# Substitutions in a nanobody against an ABC transporter ATP-binding protein

The target was an ABC transporter ATP-binding protein from Actinomycetes: MTVLAVRDLSVSVGDTELVKDVSLEIGAGERVGLIGESGSGKSLTASAVMGLLSEELDVSGSVELDSRQLLGMPERELSRLRGRAMSMVFQEPMTALNPSMQVGKQVAEVMRLHRTHQDPKAAAVELLDRVRLPDPRRAAKAYPHQLSGGQRQRVMLAIALANNPSLLICDEPTTALDVTVQAQILDLILANTRESALLFITHDLAVVATVCERVLVMYDGQIVESGMVRDVFTAPEHRYTQQLLASSDLEVTDENGRLRTVSHD

The starting nanobody, numbered sequentially along its chain, was: EVQLVESGGGLVQPGGSLTLSCAASGFPFIPIFDAWYRQAPGKKRELVAGIRGGSSTTYMDSVKGRFTISRDNAKNSVYLQMNSLRAEDTAVYYCATLIRYGFSYRLVWGQGTLVTVSS

Here is the predicted structure of the unmutated complex.
């Protein structure tokens, strides 16, 4: 079932197109990677989908969430979708968390604002447990500065998942984390989005190979290649994709062109 | 916050050259799109040149071949080399940078620098 349908999406500043006729679809339970170098338009595309671009930018095309057109929707209606039907996980949890508010209250607040739970306080503690925060009742009373970076990321993930969104956009969600914490956060994302559409934006090709089924390669505002991750990563057709793979540490796709999914014994 | 400061404007004769500079300061940011705009008296502000990701450039038709936009990432600065200047190029020139600001994208503007082309 299609959750997100983007058709001919363009984003411009004056006469300059920064995102150029981008089309993509994501179904329920499907995980799609969006890769490319910084400035290729990945995050700008995500922000356009979420309706987060300033009025100085011209957006055209079609963005449908659960068959509902988002482009042209009033901000008051879009704000009711953000945090409920669609959510976003960002790279920097401290910019997303209120430093003067207990983290359990912040999780409960998103539930209360959207009226999705009868007892938001209790539900927030359960969600903090589900994202593997130790001693979740005590952790709920902590302020962000009292938590580690990985713990703050788990709180941000809890906020994003609080209302079981149809669409979750992950914009570089693990880039600032050490490899052990990264693996844990990725596992939590996957465990809690089995029925959601997931758009995963990253420059880390190994992460995409591990968690995504399909990948779109973005260059200069355009999708230049797309397909199943295995096909694109082992037999790239577009020159940019070939260059991107060659410059990465793609020893993950060993000398036989296979993706490495097994650690080793 | 990000601040942009233009410099390099002044009085020049027709056929002359100027280099405009735009220095960015403030918190670290990733520039998505840098541009020079200009506004002549009584006219709307118009895009003169843009550069995306440090590589893809665009120019208004009347300045193609005469103006060159560039970016120096190490100095966090954007330049506009203006050659073969004409009286019609007289305007206040503004630099602008599209940056990611919080959860959204925002176009940040400088204060402008005056270029006067007169014999």
């Amino acid at each position: 079932m299609t959750v997100l349908a983007v058709r001919d999406l363009s984003v411009s500043v004056g006469d300059t197109e920064l995102v150029k006729d981008v089309s993509l679809e994501i179904g329920a339970g499907e995980r799609v990677g969006l890769i490319g170098e910084s400035g290729s338009g990945k995050s700008l595309t995500a922000s356009a989908v979420m309706g987060l671009l300033s009025e100085e930018l011209d957006v055209s095309g079609s963005v449908e969430l659960d068959s509902r057109q988002l482009l042209g929707m009033p901000e008051r209606e879009l704000s009711r979708l953000r945090g409920r039907a669609m959510s976003m996980v960002f790279q920097e949890p401290m910019t997303a968390l209120n430093p003067s508010m207990q983290v359990g209250k912040q999780v409960a607040e998103v539930m209360r604002l959207h009226r999705t739970h009868q007892d938001p306080k209790a539900a927030a503690v359960e969600l903090l447990d589900r994202v593997r925060l130790p001693d979740p009742r005590r952790a709920a009373k902590a302020y962000p500065h009292q938590l580690s970076g990985g713990q703050r990321q788990r709180v941000m993930l809890a906020i994003a998942l609080a209302n079981n969104p149809s669409l979750l956009i992950c914009d570089e969600p693990t880039t600032a984390l050490d490899v052990t914490v990264q693996a844990q956060i990725l596992d939590l994302i996957l465990a809690n989005t089995r029925e959601s559409a997931l758009l995963f934006i990253t420059h880390d090709l190994a992460v995409v190979a591990t968690v995504c089924e399909r990948v779109l390669v973005m260059y200069d505002g355009q999708i230049v290649e797309s397909g199943m991750v295995r096909d694109v990563f082992t037999a790239p057709e577009h020159r940019y994709t070939q260059q991107l793979l060659a410059s990465s540490d793609l020893e993950v796709t060993d000398e036989n062109g296979r993706l490495r999914t097994v650690s080793h014994d | 916050e990000v601040q942009l400061v233009e410099s390099g404007g002044g009085l020049v004769q027709p056929g002359g050259s100027l280099t405009l500079s735009c220095a960015a300061s403030g918190f670290p940011f990733i520039p998505i799109f840098d541009a020079w705009y200009r506004q002549a008296p009584g006219k709307k502000r118009e895009l003169v040149a843009g550069i995306r990701g440090g590589s893809s450039t665009t120019y208004m038709d009347s300045v193609k071949g005469r103006f060159t936009i560039s970016r120096d990432n190490a100095k966090n600065s954007v330049y506009l080399q203006m050659n073969s200047l004409r009286a019609e190029d007289t305007a206040v020139y503004y630099c602008a940078t599209l940056i990611r600001y919080g959860f959204s994208y925002r176009l940040v503007w400088g204060q402008g620098t005056l270029v006067t082309v007169s014999s």

Nothing here was measured at the bench, and every structure and effect on binding is a computed prediction.

1. Under P31D+Y105F, interaction with the target was predicted to be favoured. In the binder's CDR1, proline had made no steady contact, whereas D31 formed a backbone-to-backbone hydrogen bond with target G39, perhaps because replacing proline frees a backbone NH. In CDR3, F105 still lay against target S43, L44, S47 and L53, so that packing apparently needed no hydroxyl, although a backbone hydrogen bond to target S54 dropped out. Both substitutions were carried forward.

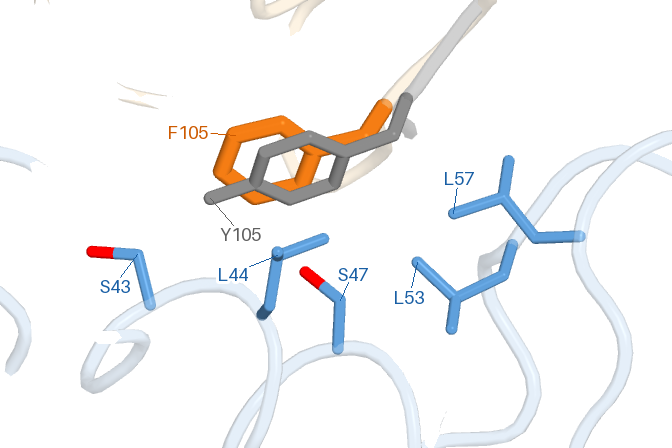
Y105F beside target S43, L44, S47, L53 and L57, with the old side chain gray, the new one orange and target residues blue. Each close-up shows one of several predicted models, with close polar atoms joined by dashes; some don't hold up in repeat predictions, and the text doesn't count them.

2. With D31Y+F33L, the binder was predicted to grip the target far worse. Binder D31 had bonded to target G39, and binder F33 had rested on target T16 and L18. The new design could not be placed reliably on the target, so there were no new contacts to tell us which substitution did the damage. Neither was kept.

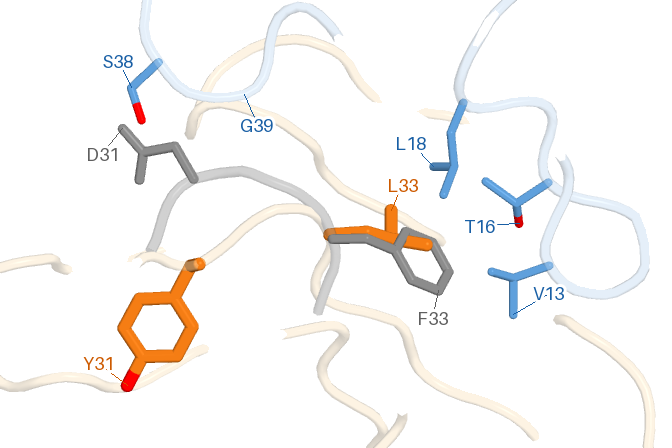
D31Y+F33L with target V13, T16, L18, S38 and G39.

3. When S56R was introduced into the best design so far, predicted binding improved. This CDR2 serine had hydrogen-bonded to target D220. Arginine made a salt bridge with that aspartate and lay against both it and target Y219. A long, positive side chain plausibly suited this acidic spot, and R56 stayed.

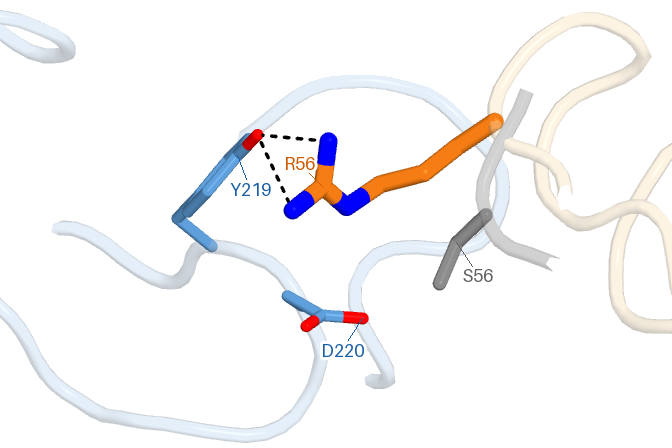
S56R with target Y219 and D220.

4. Modelled binding under F103P was improved. In CDR3, proline preserved the backbone hydrogen bond to target S47 and the contacts with target L52 and F90, and also reached target M88. Binder F105 lost a backbone hydrogen bond to target S54. Proline's compact ring may have fitted this hydrophobic patch while stiffening the loop, and it was retained.

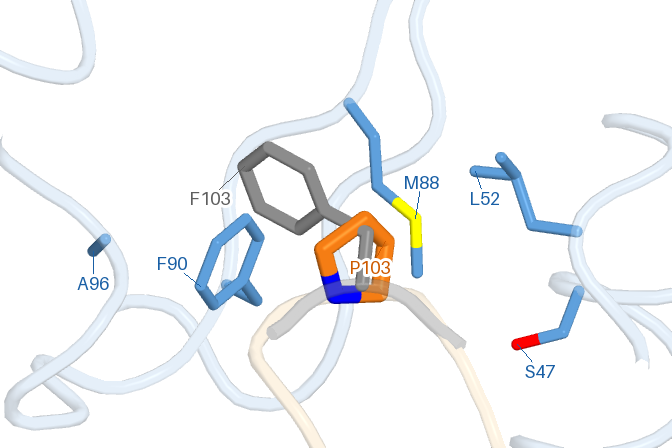
F103P among target S47, L52, M88, F90 and A96.

5. Under R52T+R106S, the computed interaction was favoured. Binder R52, in CDR2, had made a salt bridge with target D220 and bonded to the target backbone at L18 and G39. Threonine simply hydrogen-bonded to D220, while binder R56 shifted its backbone partner from target G39 to E17 and binder T58 engaged target T16. Perhaps the smaller residue gave its neighbours room. In CDR3, S106 only grazed target S54, where arginine had rested. Both went forward, their separate contributions unknown.

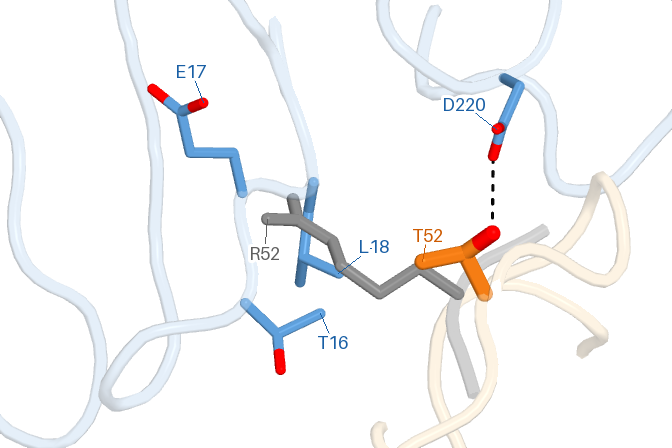
R52T with target T16, E17, L18 and D220, the old binder laid onto the new pose.

6. With F33N, the binder's predicted grip was far worse. The CDR1 phenylalanine had covered target V13, T16 and L18, but asparagine reached only L18, and binder T58 no longer leaned on target T16. Here we can blame a single substitution, most likely because a small polar amide could not cover a largely nonpolar strand surface. F33 stayed.

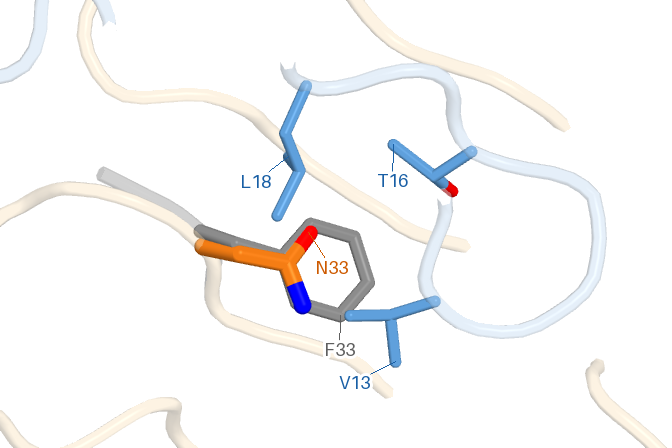
F33N with target V13, T16 and L18.

7. When D34M+G54A+Y101D entered the best design so far, modelled binding improved. In CDR2, glycine had scarcely reached target Y219 and D220, and alanine, with its extra methyl group, settled against both. Binder positions 34 and 101 had no steady target contact before or after. Alanine offered the most visible explanation, but indirect effects of the others could not be excluded. All three were kept.

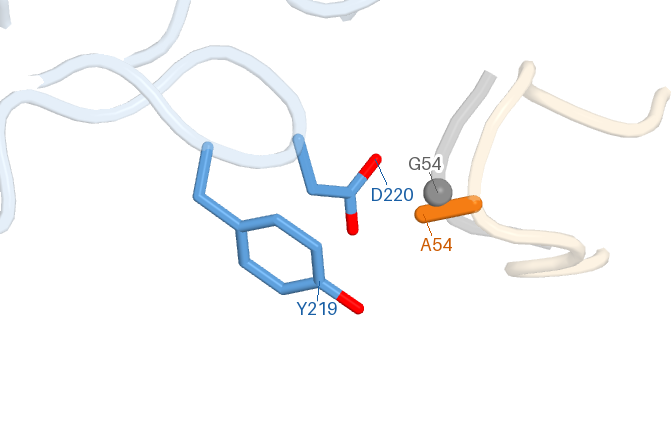
G54A beside target Y219 and D220.

8. Predicted binding under I32N+T52S was greatly impaired. In CDR1, isoleucine had touched target G39 and L44, whereas asparagine found no steady partner. Binder S52 kept the hydrogen bond to target D220. Elsewhere, binder D31 came near the similarly charged target E37, and binder F105 lost its backbone bond to target L52. Any of these shifts might have contributed, and the pair was dropped.

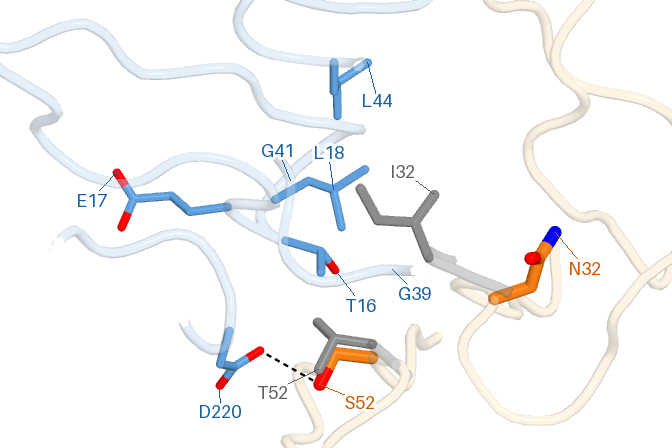
I32N+T52S with target T16, E17, L18, G39, G41, L44 and D220.

9. Under I32S+G53A+S104Y, interaction with the target was predicted to be favoured. Binder S104 had only brushed target S47 and L52, but tyrosine spread along the target loop at L52, L53 and S54. In CDR2, A53 made firmer contact with target G39 than glycine had. Binder S32 gave up the isoleucine's contacts, as asparagine had, so that loss was tolerable here, possibly offset by the added packing. All three were carried forward.

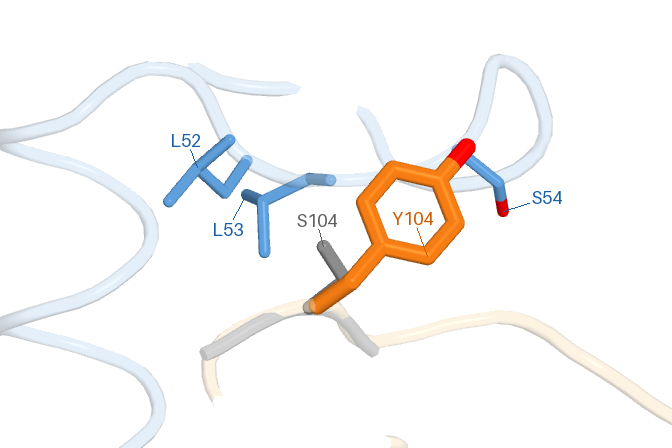
S104Y with target L52, L53 and S54.

10. With F33R+R100Y, the binder was expected to grip far worse. The pair removed both the ring covering target V13, T16 and L18 and the CDR3 arginine that bonded to target S43 and D171. No trustworthy arrangement of the complex emerged. Given F33N, losing the ring was a reasonable suspect, though this design did not isolate it. Both were discarded.

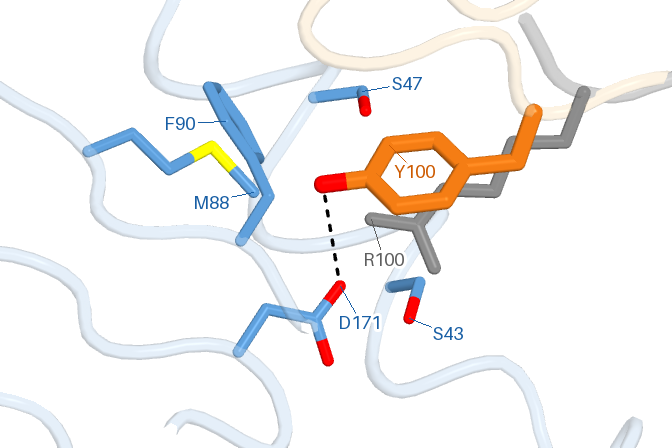
R100Y with target S43, S47, M88, F90 and D171.

11. When F105W was introduced into the best design so far, predicted binding held steady. Tryptophan kept the packing against target S43, L44 and L53 and the backbone bonds to target L52 and S54, and it hydrogen-bonded to target S47. The site seemed to accept a larger aromatic ring without rewarding it, so F105 remained.

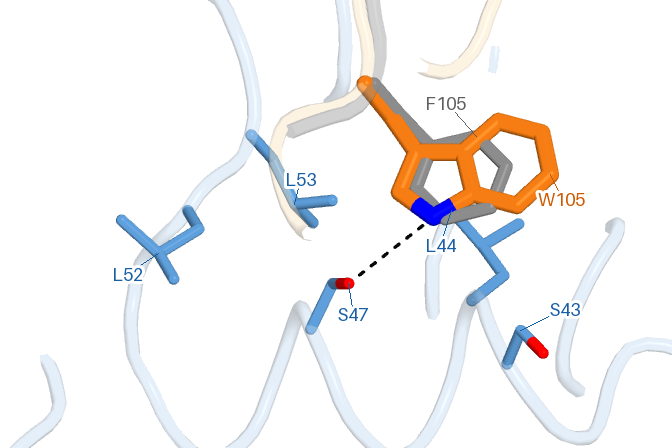
F105W among target S43, L44, S47, L52 and L53.

12. Computed binding under T52R+L98I was severely impaired. Binder R52 regained its salt bridge with target D220 and bonded to the backbone of target E17, but binder R56 lost its own bond to E17, and binder A54 its contact with D220. In CDR3, I98 touched target L18 and L57 just as leucine had. Two arginines may have crowded one site, although isoleucine's different branching could also have mattered. Neither was kept.

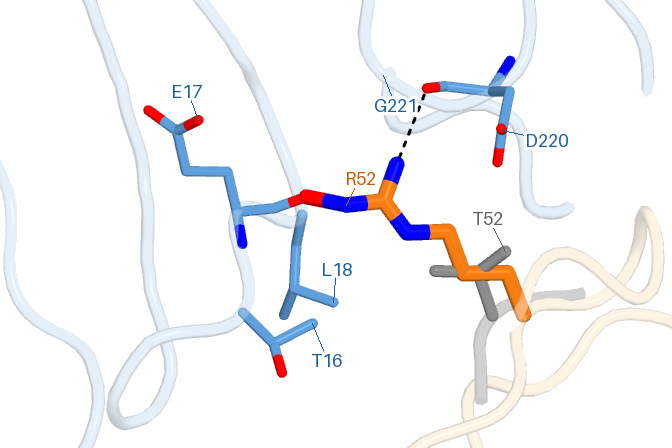
T52R with target T16, E17, L18, D220 and G221.

13. Under R100Q, the modelled interaction was essentially unaffected. Arginine had offered a hydrogen bond to target S43 and a salt bridge to target D171, while glutamine hardly reached either. Those bonds apparently gave little net benefit, perhaps because pairing charges means stripping water from them. The best design so far kept R100.

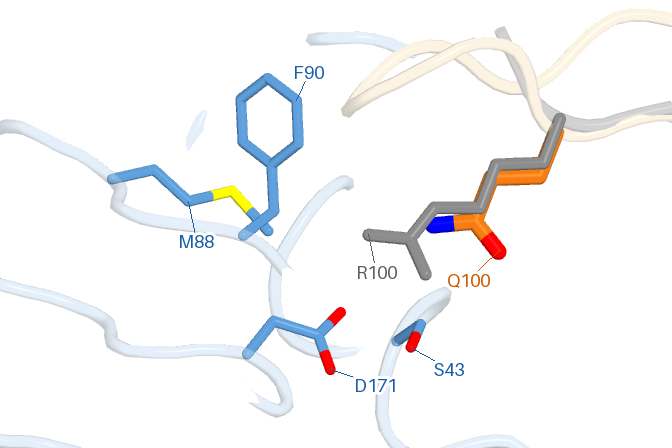
R100Q with target S43, M88, F90 and D171.

14. With R56K+P103L, the binder was predicted to grip worse. Lysine preserved the salt bridge to target D220 but lost the packing there and the bond to the backbone of target E17. Leucine touched target F90 and T95, giving up target L52, M88 and the backbone hydrogen bond to S47. Either set of losses could have explained the decline, and both substitutions were dropped.

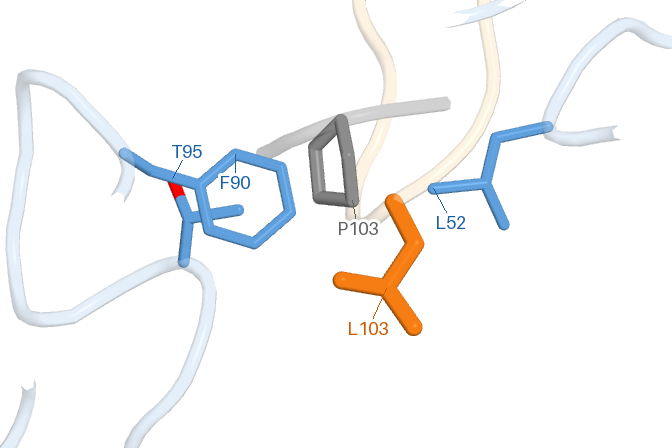
P103L with target L52, F90 and T95, the old binder laid onto the new pose.

The best design overall was design 9, which carried P31D+I32S+D34M+R52T+G53A+G54A+S56R+Y101D+F103P+S104Y+Y105F+R106S and was predicted to bind far better than the start, with a confidently modelled interface. Its sequence was: EVQLVESGGGLVQPGGSLTLSCAASGFPFIDSFMAWYRQAPGKKRELVAGITAASRTTYMDSVKGRFTISRDNAKNSVYLQMNSLRAEDTAVYYCATLIRDGPYFSLVWGQGTLVTVSS

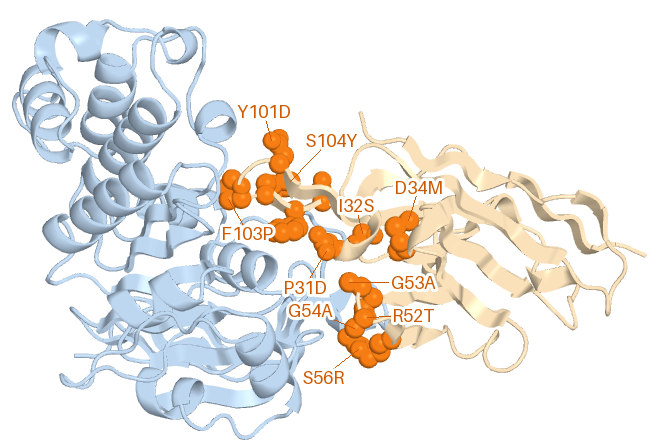
The whole final complex, with the target pale blue, the binder pale orange and side chains that differ from the start as orange spheres.

So what did this target want from a binder? In CDR1, the predictions favoured phenylalanine at 33, covering target V13, T16 and L18. In CDR2, they favoured arginine at 56 against target D220, accompanied by the small binder residues T52, A53 and A54, though those three were only tested in combinations. In CDR3, they favoured proline at 103 against target L52, M88 and F90, with aromatic rings at 104 and 105 along target S43 to S54. Tyrosine at 104 arrived with other substitutions, and either phenylalanine or tryptophan served at 105. The salt bridge from binder position 100 appeared dispensable.

The clearest thing to avoid was trading the binder's F33 ring for a small polar side chain, and every design that replaced that ring was predicted to bind far worse. More tentatively, since these came from paired substitutions, the predictions argued against a second arginine at 52 beside R56, against asparagine at 32 with serine at 52, and against lysine at 56 with leucine at 103.